User: An arginine on a helix of this target, the longin domain of Dictyostelium discoideum vesicle-associated membrane protein 7A, sits among aromatic rings from a designed nanobody. How do the two proteins fit together?

Target: ILYACVSYKGVCLVEHKIANGNFIDLARRLITKIPPTSKKIYTSENHNFHYISENDLAFLCLCHEKLGVQIPSEFLSDIRQQFIRSYGQSFSQNSPTATYDPFIRVL

Starting nanobody: QVQLQESGGGLVQAGGSLRLSCTTSGFTSNIDEISWFRQAPGEEREFVGAIYWSSGSPYYADSVKGRFTISRDNAKNTFYLQMNSLKTEDTAVYYCAAFAIYERENKFYFYWGQGTQVTVSS

Predicted structure:
Amino acid sequence: ILYACVSYKGVCLVEHKIANGNFIDLARRLITKIPPTSKKIYTSENHNFHYISENDLAFLCLCHEKLGVQIPSEFLSDIRQQFIRSYGQSFSQNSPTATYDPFIRVL
Amino acid sequence: QVQLQESGGGLVQAGGSLRLSCTTSGFTSNIDEISWFRQAPGEEREFVGAIYWSSGSPYYADSVKGRFTISRDNAKNTFYLQMNSLKTEDTAVYYCAAFAIYERENKFYFYWGQGTQVTVSS
């Protein structure tokens, strides 16, 4: 997993990258276009962008296409469960800077 | 073929203004937005702002809000970045880009221009 983020209503709450590259800028642009409830995989230039969303809470990860579908799907499901357990109904797009930074270790 | 070419870069004094142009061709109905990015030496490429293809509504990164304006011509062939109140930290290579989403194929593409250098001197 090269990049992951959690967003609410198109606003990134927390993100983590483990590699450099222009695909992170692309992921940040894609986040703003995620429907309130959706599940999709987009492909661009040998990279897959996986996301799931429900009630405007979205989880996205970027990986090389060689990683396939299974690992990214399980990762998104796992981080979603953990985020909801940690923050439940106490998150917003206007939270103070670094509010969600403790979640970086999960990403 | 989707193509973008930037022009209008150059040397400008801090506090001054400069307008960049992005000439486009080969666009399809799948273009979602036209955007501007910049990259200073040794730094990652940074989003500056974009204009939605359909509505013509622009939006900007916080670092340039109130100073930069994005617009387009009536034919949607040329897009502009008007840069006012320039600072030395605005020095970078500026790129225009087109973001295309192909929903039936679950694919998206970014088409990049070659870049134009903007240098802001103190």

Advisor: The structures and outcomes here are computed, so experiments might show something different. Numbering runs sequentially along each chain, not by an antibody scheme.

That arginine is target R29. Binder F37, F47, Y59 and F110 surround it, while binder E33 forms salt bridges to it and to target K33. The binder's CDR3 loop pairs backbone to backbone with a target strand at T43 and sets its own F108 between that strand and the helix. Each mutant is compared with the baseline, the best design so far.

User: What does E33A do?

Advisor: It removes the CDR1 carboxylate that bridges target R29 and K33. The mutant ranks far worse and has no reliable pose. Alanine cannot pair with either positive charge, which likely explains the loss.

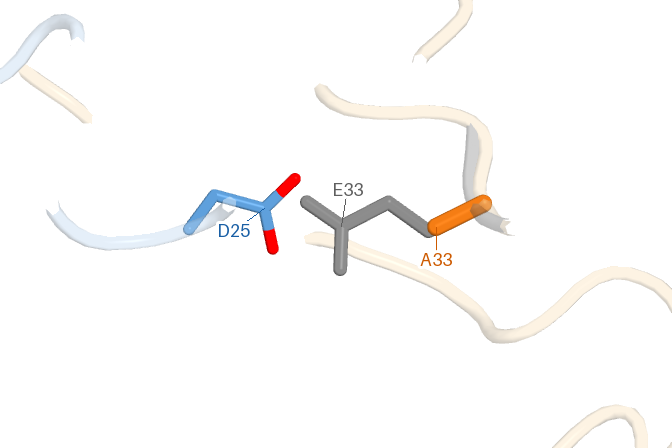
E33A near target D25, with the old binder overlaid on the new pose; close-ups show old side chains in gray, new ones in orange and target residues in blue. These views use one predicted model apiece and draw its polar contacts as dashes; the text counts only contacts that most of the models share.

User: And K107S, in CDR3?

Advisor: Binder K107 only grazes target Y42 and T43. The mutation is predicted to be probably deleterious. Serine grazes the same pair, and binder I101 and Y109 even gain contacts, so the interface offers no clear explanation.

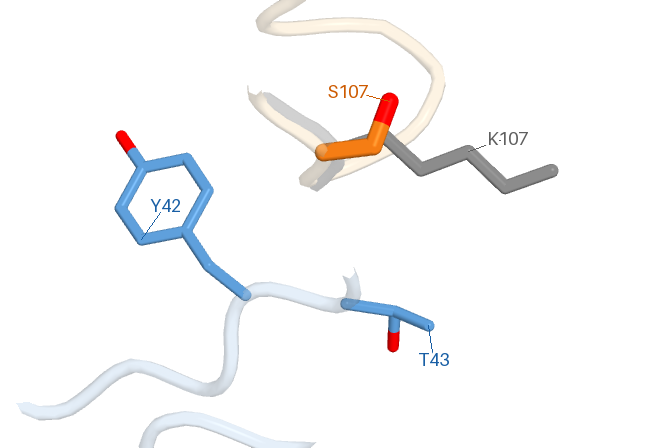
K107S beside target Y42 and T43.

User: What about E33D with E103A?

Advisor: Binder E33 pairs with target R29 and K33, while binder E103 forms a salt bridge to target K40 and a hydrogen bond to target Y42. The mutant is expected to be a far weaker binder, and its placement is uncertain. Aspartate may be too short to reach both helix charges, though this pair does not isolate that effect.

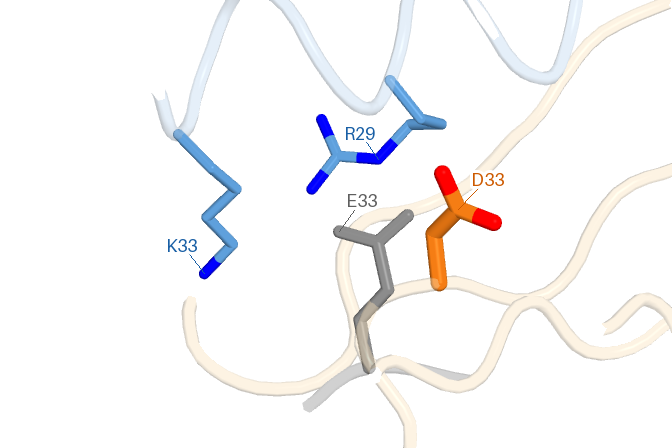
E33D with target R29 and K33.

User: How does E103I fare?

Advisor: It replaces the CDR3 glutamate that engages target K40 and Y42. The change is predicted to be neutral and is not kept. Isoleucine hardly reaches either residue, but binder N106 now hydrogen-bonds to target K40, and binder F99 and I101 gain contacts on the helix. These may compensate, or the salt bridge may simply contribute little.

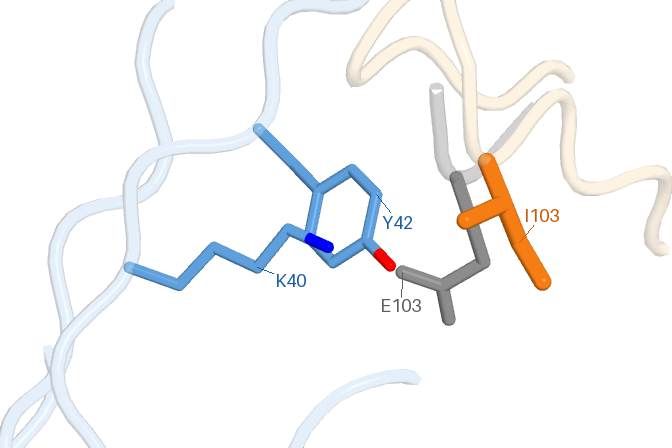
E103I with target K40 and Y42.

User: What happens with F108I?

Advisor: Binder F108 rests against target L26, L30, Y42, S44 and F49, with backbone hydrogen bonds to target T43 and S44. The mutation is predicted to improve binding greatly, and this mutant becomes the baseline. Isoleucine keeps those bonds and all the packing except against S44. Binder F99 also settles onto target L26 and R29, and binder N106 bonds to target K40. A smaller, branched side chain plausibly fits this hydrophobic pocket better and lets its neighbors close in.

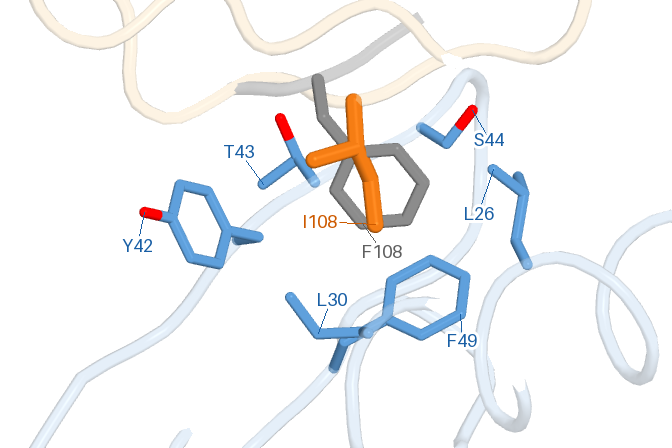
F108I among target L26, L30, Y42, T43, S44 and F49.

User: And S54R, in CDR2?

Advisor: Binder S54 has no lasting contact with the target. The mutant ranks better, so R54 joins I108 in the baseline. Arginine makes no lasting contact either, which leaves the gain unexplained.

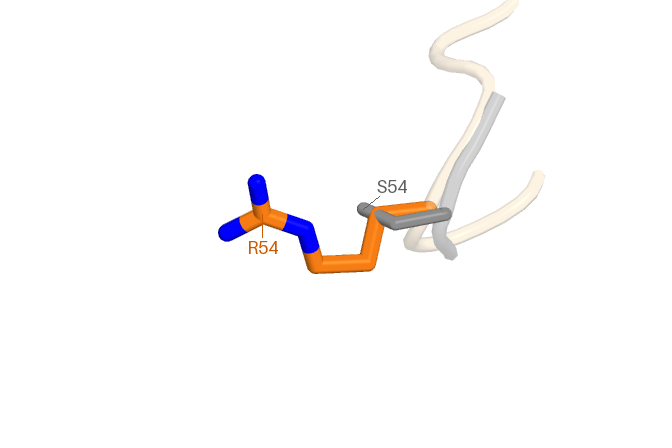
S54R, with no target residue near enough to draw.

User: What is the effect of F110D?

Advisor: Binder F110, in CDR3, lies across target D25, L26 and R29. The mutation is computed to be unfavorable. Aspartate retains only the L26 contact, and binder F37 and D32 lose packing against the helix. Losing the ring's broad surface and placing an acid near target D25 could both be costly.

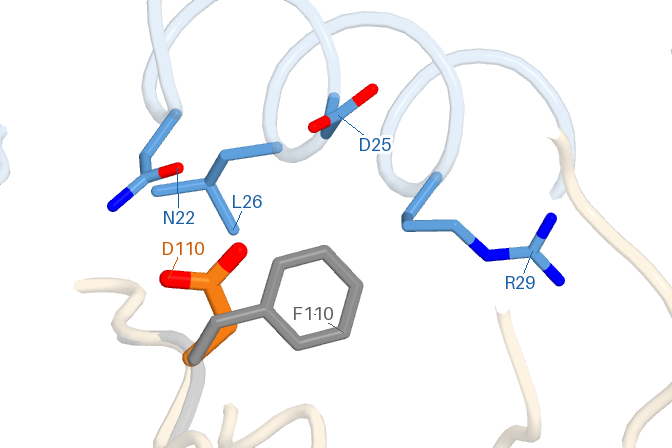
F110D with target N22, D25, L26 and R29.

User: How about A50W with N106M?

Advisor: Binder A50, in CDR2, just brushes target R29. Binder N106 hydrogen-bonds to target K40 and pairs with the backbone of target T43. The mutant ranks about the same, leaving the baseline unchanged. Tryptophan presses against target R29, but binder F37 and F47 lose their contacts there. Methionine keeps the backbone pairing and trades the other bond for packing against target K40 and Y42. Gains and losses may cancel.

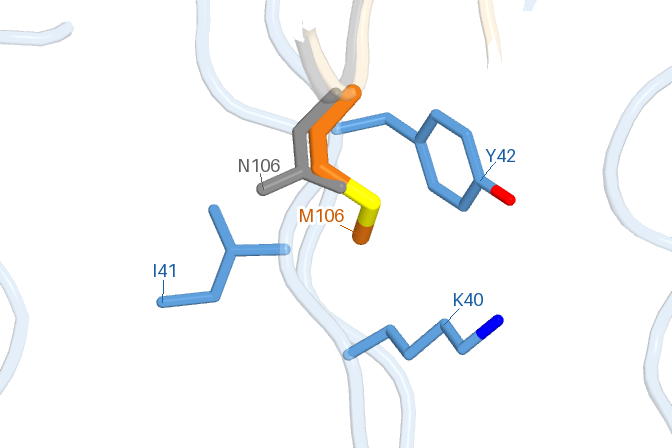
N106M beside target K40, I41 and Y42.

User: And N106Q alone?

Advisor: This lengthens the amide side chain that bonds to target K40. It is predicted to be neutral, so asparagine stays. Glutamine bonds to the backbone of target I41 instead, while the pairing with target T43 persists. That pairing may matter more than the side chain's partner.

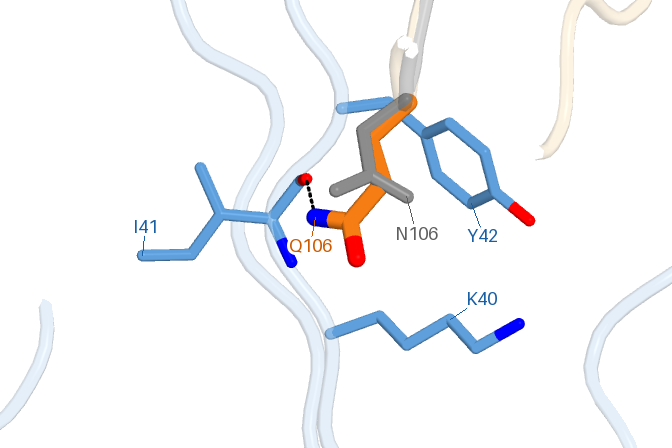
N106Q beside target K40, I41 and Y42.

User: What do I101Y and Y109E do together?

Advisor: In CDR3, binder I101 leans on target Y42, and binder Y109 on target E45. The pair is predicted to be slightly beneficial, and both enter the baseline. The new tyrosine spans target K33 and Y42. The glutamate hydrogen-bonds to target S44, although it sits near the like charge of target E45. In the framework, binder E44 gains a salt bridge to target R28, and binder W112 meets target D25. Repulsion may offset part of the gain, and neither mutation can take sole credit.

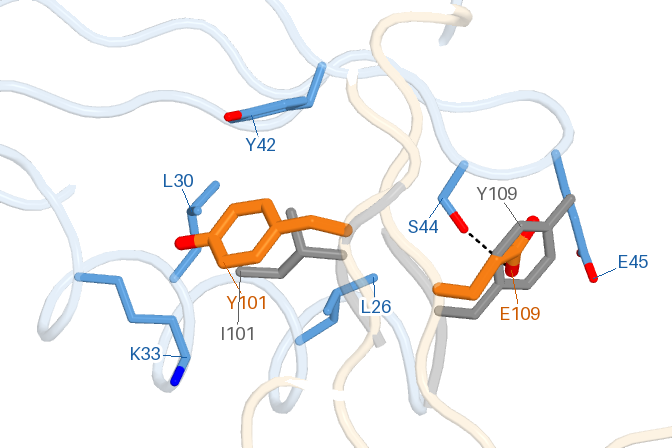
I101Y and Y109E with target L26, L30, K33, Y42, S44 and E45.

User: What about N106T with I108W?

Advisor: Binder N106 bonds to target K40 and T43. Binder I108 nestles against target L26, Y42 and F49 while its backbone holds the strand. The mutations are predicted to impair binding severely, and no dependable pose emerges. Tryptophan may be too large for the pocket, though threonine could contribute.

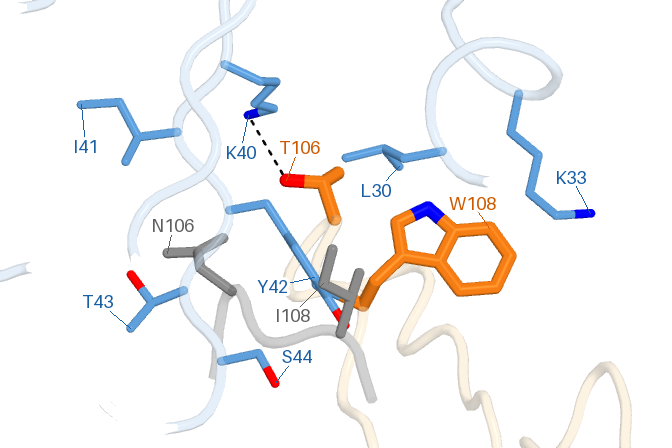
N106T and I108W with target L30, K33 and K40 through S44.

User: And Y101I with I108V?

Advisor: Binder Y101 touches target K33 and Y42, and binder I108 touches target L26, Y42 and F49. This mutant ranks far worse. Both new residues keep the same partners, but binder E33 loses its salt bridge to target K33. Valine may underfill the pocket, although its effect cannot be separated from the reversal at 101.

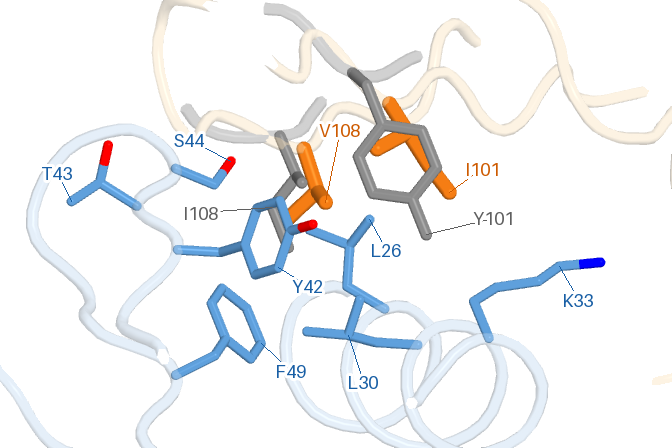
Y101I and I108V with target L26, L30, K33, Y42 and F49.

User: How does N106E with E109V compare?

Advisor: Binder N106 bonds to target K40 and T43, and binder E109 bonds to target S44, close to target E45. The pair is computed to make little difference and is not kept. Glutamate at 106 preserves the backbone pairing and rests on target Y42, while valine skims target L26 and S44. Relief of repulsion might balance the lost hydrogen bonds. Binder E33 lets go of target K33 here too, so that loss alone seems unlikely to explain the previous mutant.

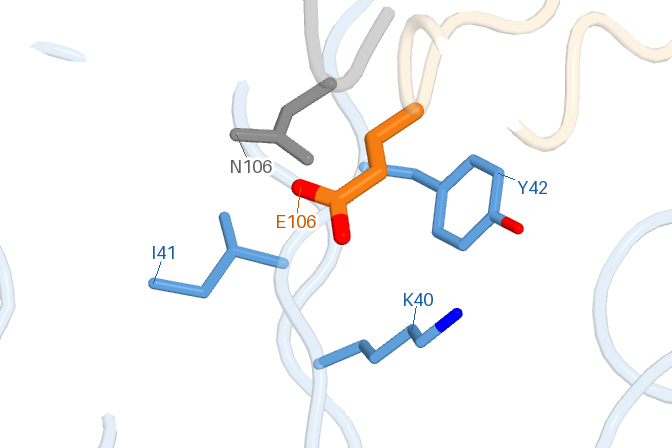
N106E beside target K40, I41 and Y42.

User: What happens when K107S is combined with I108P?

Advisor: Binder K107 lightly touches target Y42 and T43, while binder I108 fills the pocket and bonds to target T43 and S44. A much weaker binder is expected, with no trustworthy pose. Proline has no backbone NH and probably disrupts the strand pairing. K107S, probably unfavorable on its own earlier, may add to the cost.

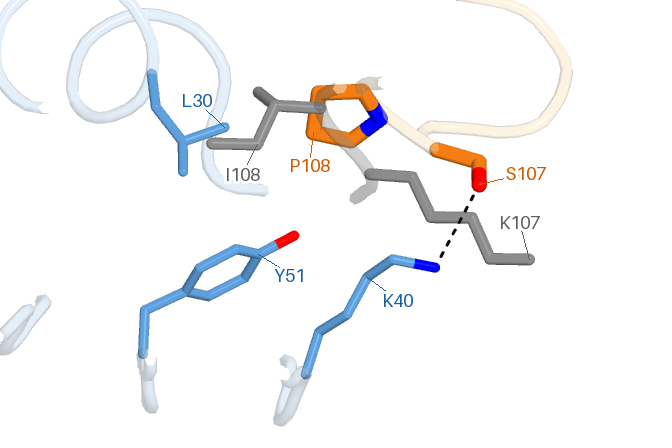
K107S and I108P with target L30, K40 and Y51, the old binder overlaid on the new pose.

User: And E33Q with N106Y?

Advisor: Binder E33 bridges target R29 and K33, and binder N106 bonds to target K40 and T43. The combination is computed to be highly unfavorable, and the binder's position is unresolved. Glutamine keeps glutamate's length but lacks its charge. That is the likelier cause, given E33A, although tyrosine at 106 is not examined alone.

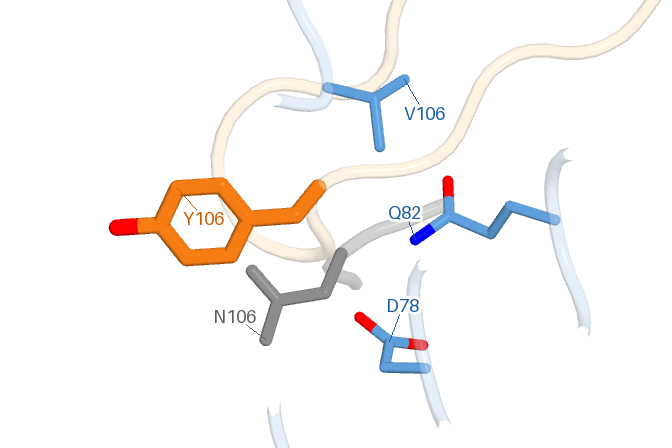
N106Y with target D78, Q82 and V106, the old binder overlaid on the new pose.

User: What does I108Y do by itself?

Advisor: It replaces the isoleucine lodged against target L26, Y42 and F49. The mutant ranks far worse and cannot be placed with confidence. Since phenylalanine does fit here in the starting design, the trouble may be a ring's bulk compounded by a hydroxyl in a hydrophobic space.

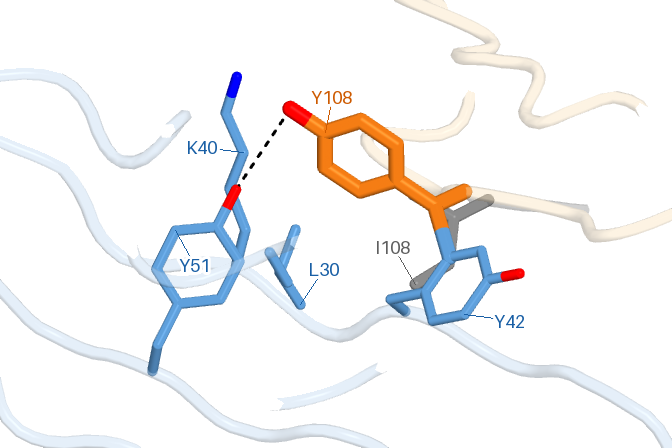
I108Y with target L30, K40, Y42 and Y51, the old binder overlaid on the new pose.

User: And E109L?

Advisor: Binder E109 hydrogen-bonds to target S44 beside the negative charge of target E45. The mutation is predicted to impair binding. Leucine scarcely meets target L26 and S44, and binder E33 loses its hold on target K33. The missing bonds might matter, but the neutral mutant carrying valine here loses them too, so the contacts do not fully explain the result.

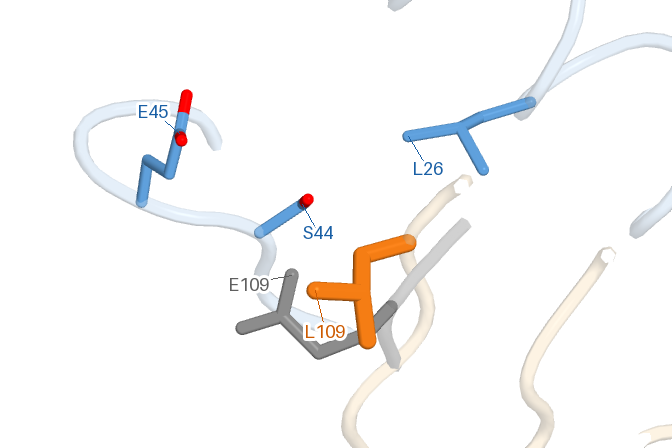
E109L with target L26, S44 and E45.

User: Which design comes out best overall?

Advisor: The baseline carrying S54R, I101Y, F108I and Y109E. It ranks far better than the start and has a confidently predicted interface, with F108I providing the largest step.

Final nanobody: QVQLQESGGGLVQAGGSLRLSCTTSGFTSNIDEISWFRQAPGEEREFVGAIYWRSGSPYYADSVKGRFTISRDNAKNTFYLQMNSLKTEDTAVYYCAAFAYYERENKIEFYWGQGTQVTVSS

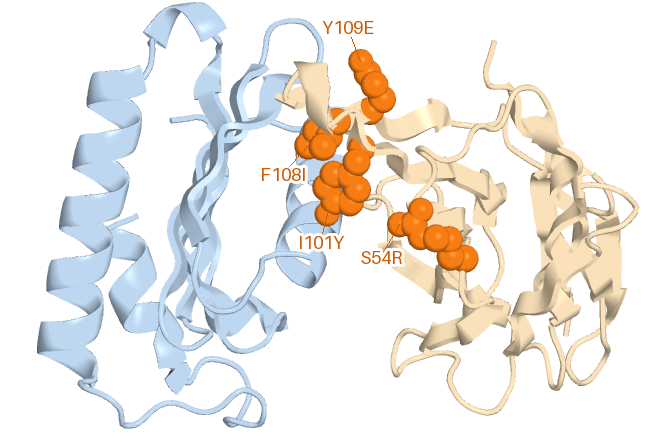
The whole final complex, with the target pale blue, the binder pale orange and side chains that differ from the start as orange spheres.

User: What does this target want from a binder?

Advisor: The predictions favor a hydrophobic side chain of the proper size at binder position 108, facing target L26, Y42 and F49. Isoleucine does best, well ahead of phenylalanine. Tyrosine ranks far worse, as do double mutants containing tryptophan, valine or proline there. The backbone at binder 106 and 108 should stay free to pair with target T43.

On the helix, the predictions favor glutamate at binder 33, facing target R29 and K33, since every mutant that shortens or neutralizes it ranks far worse. They also favor aromatic cover around target R29, including binder F110, where aspartate is best avoided. An extra ring at binder 50 shows no evident benefit.

Binder 103 and the side chain at 106 appear more tolerant. Tyrosine at 101 with glutamate at 109 gives a slight predicted gain, whereas leucine at 109 is disfavored. Arginine at binder 54 is favored too, for reasons its contacts do not reveal.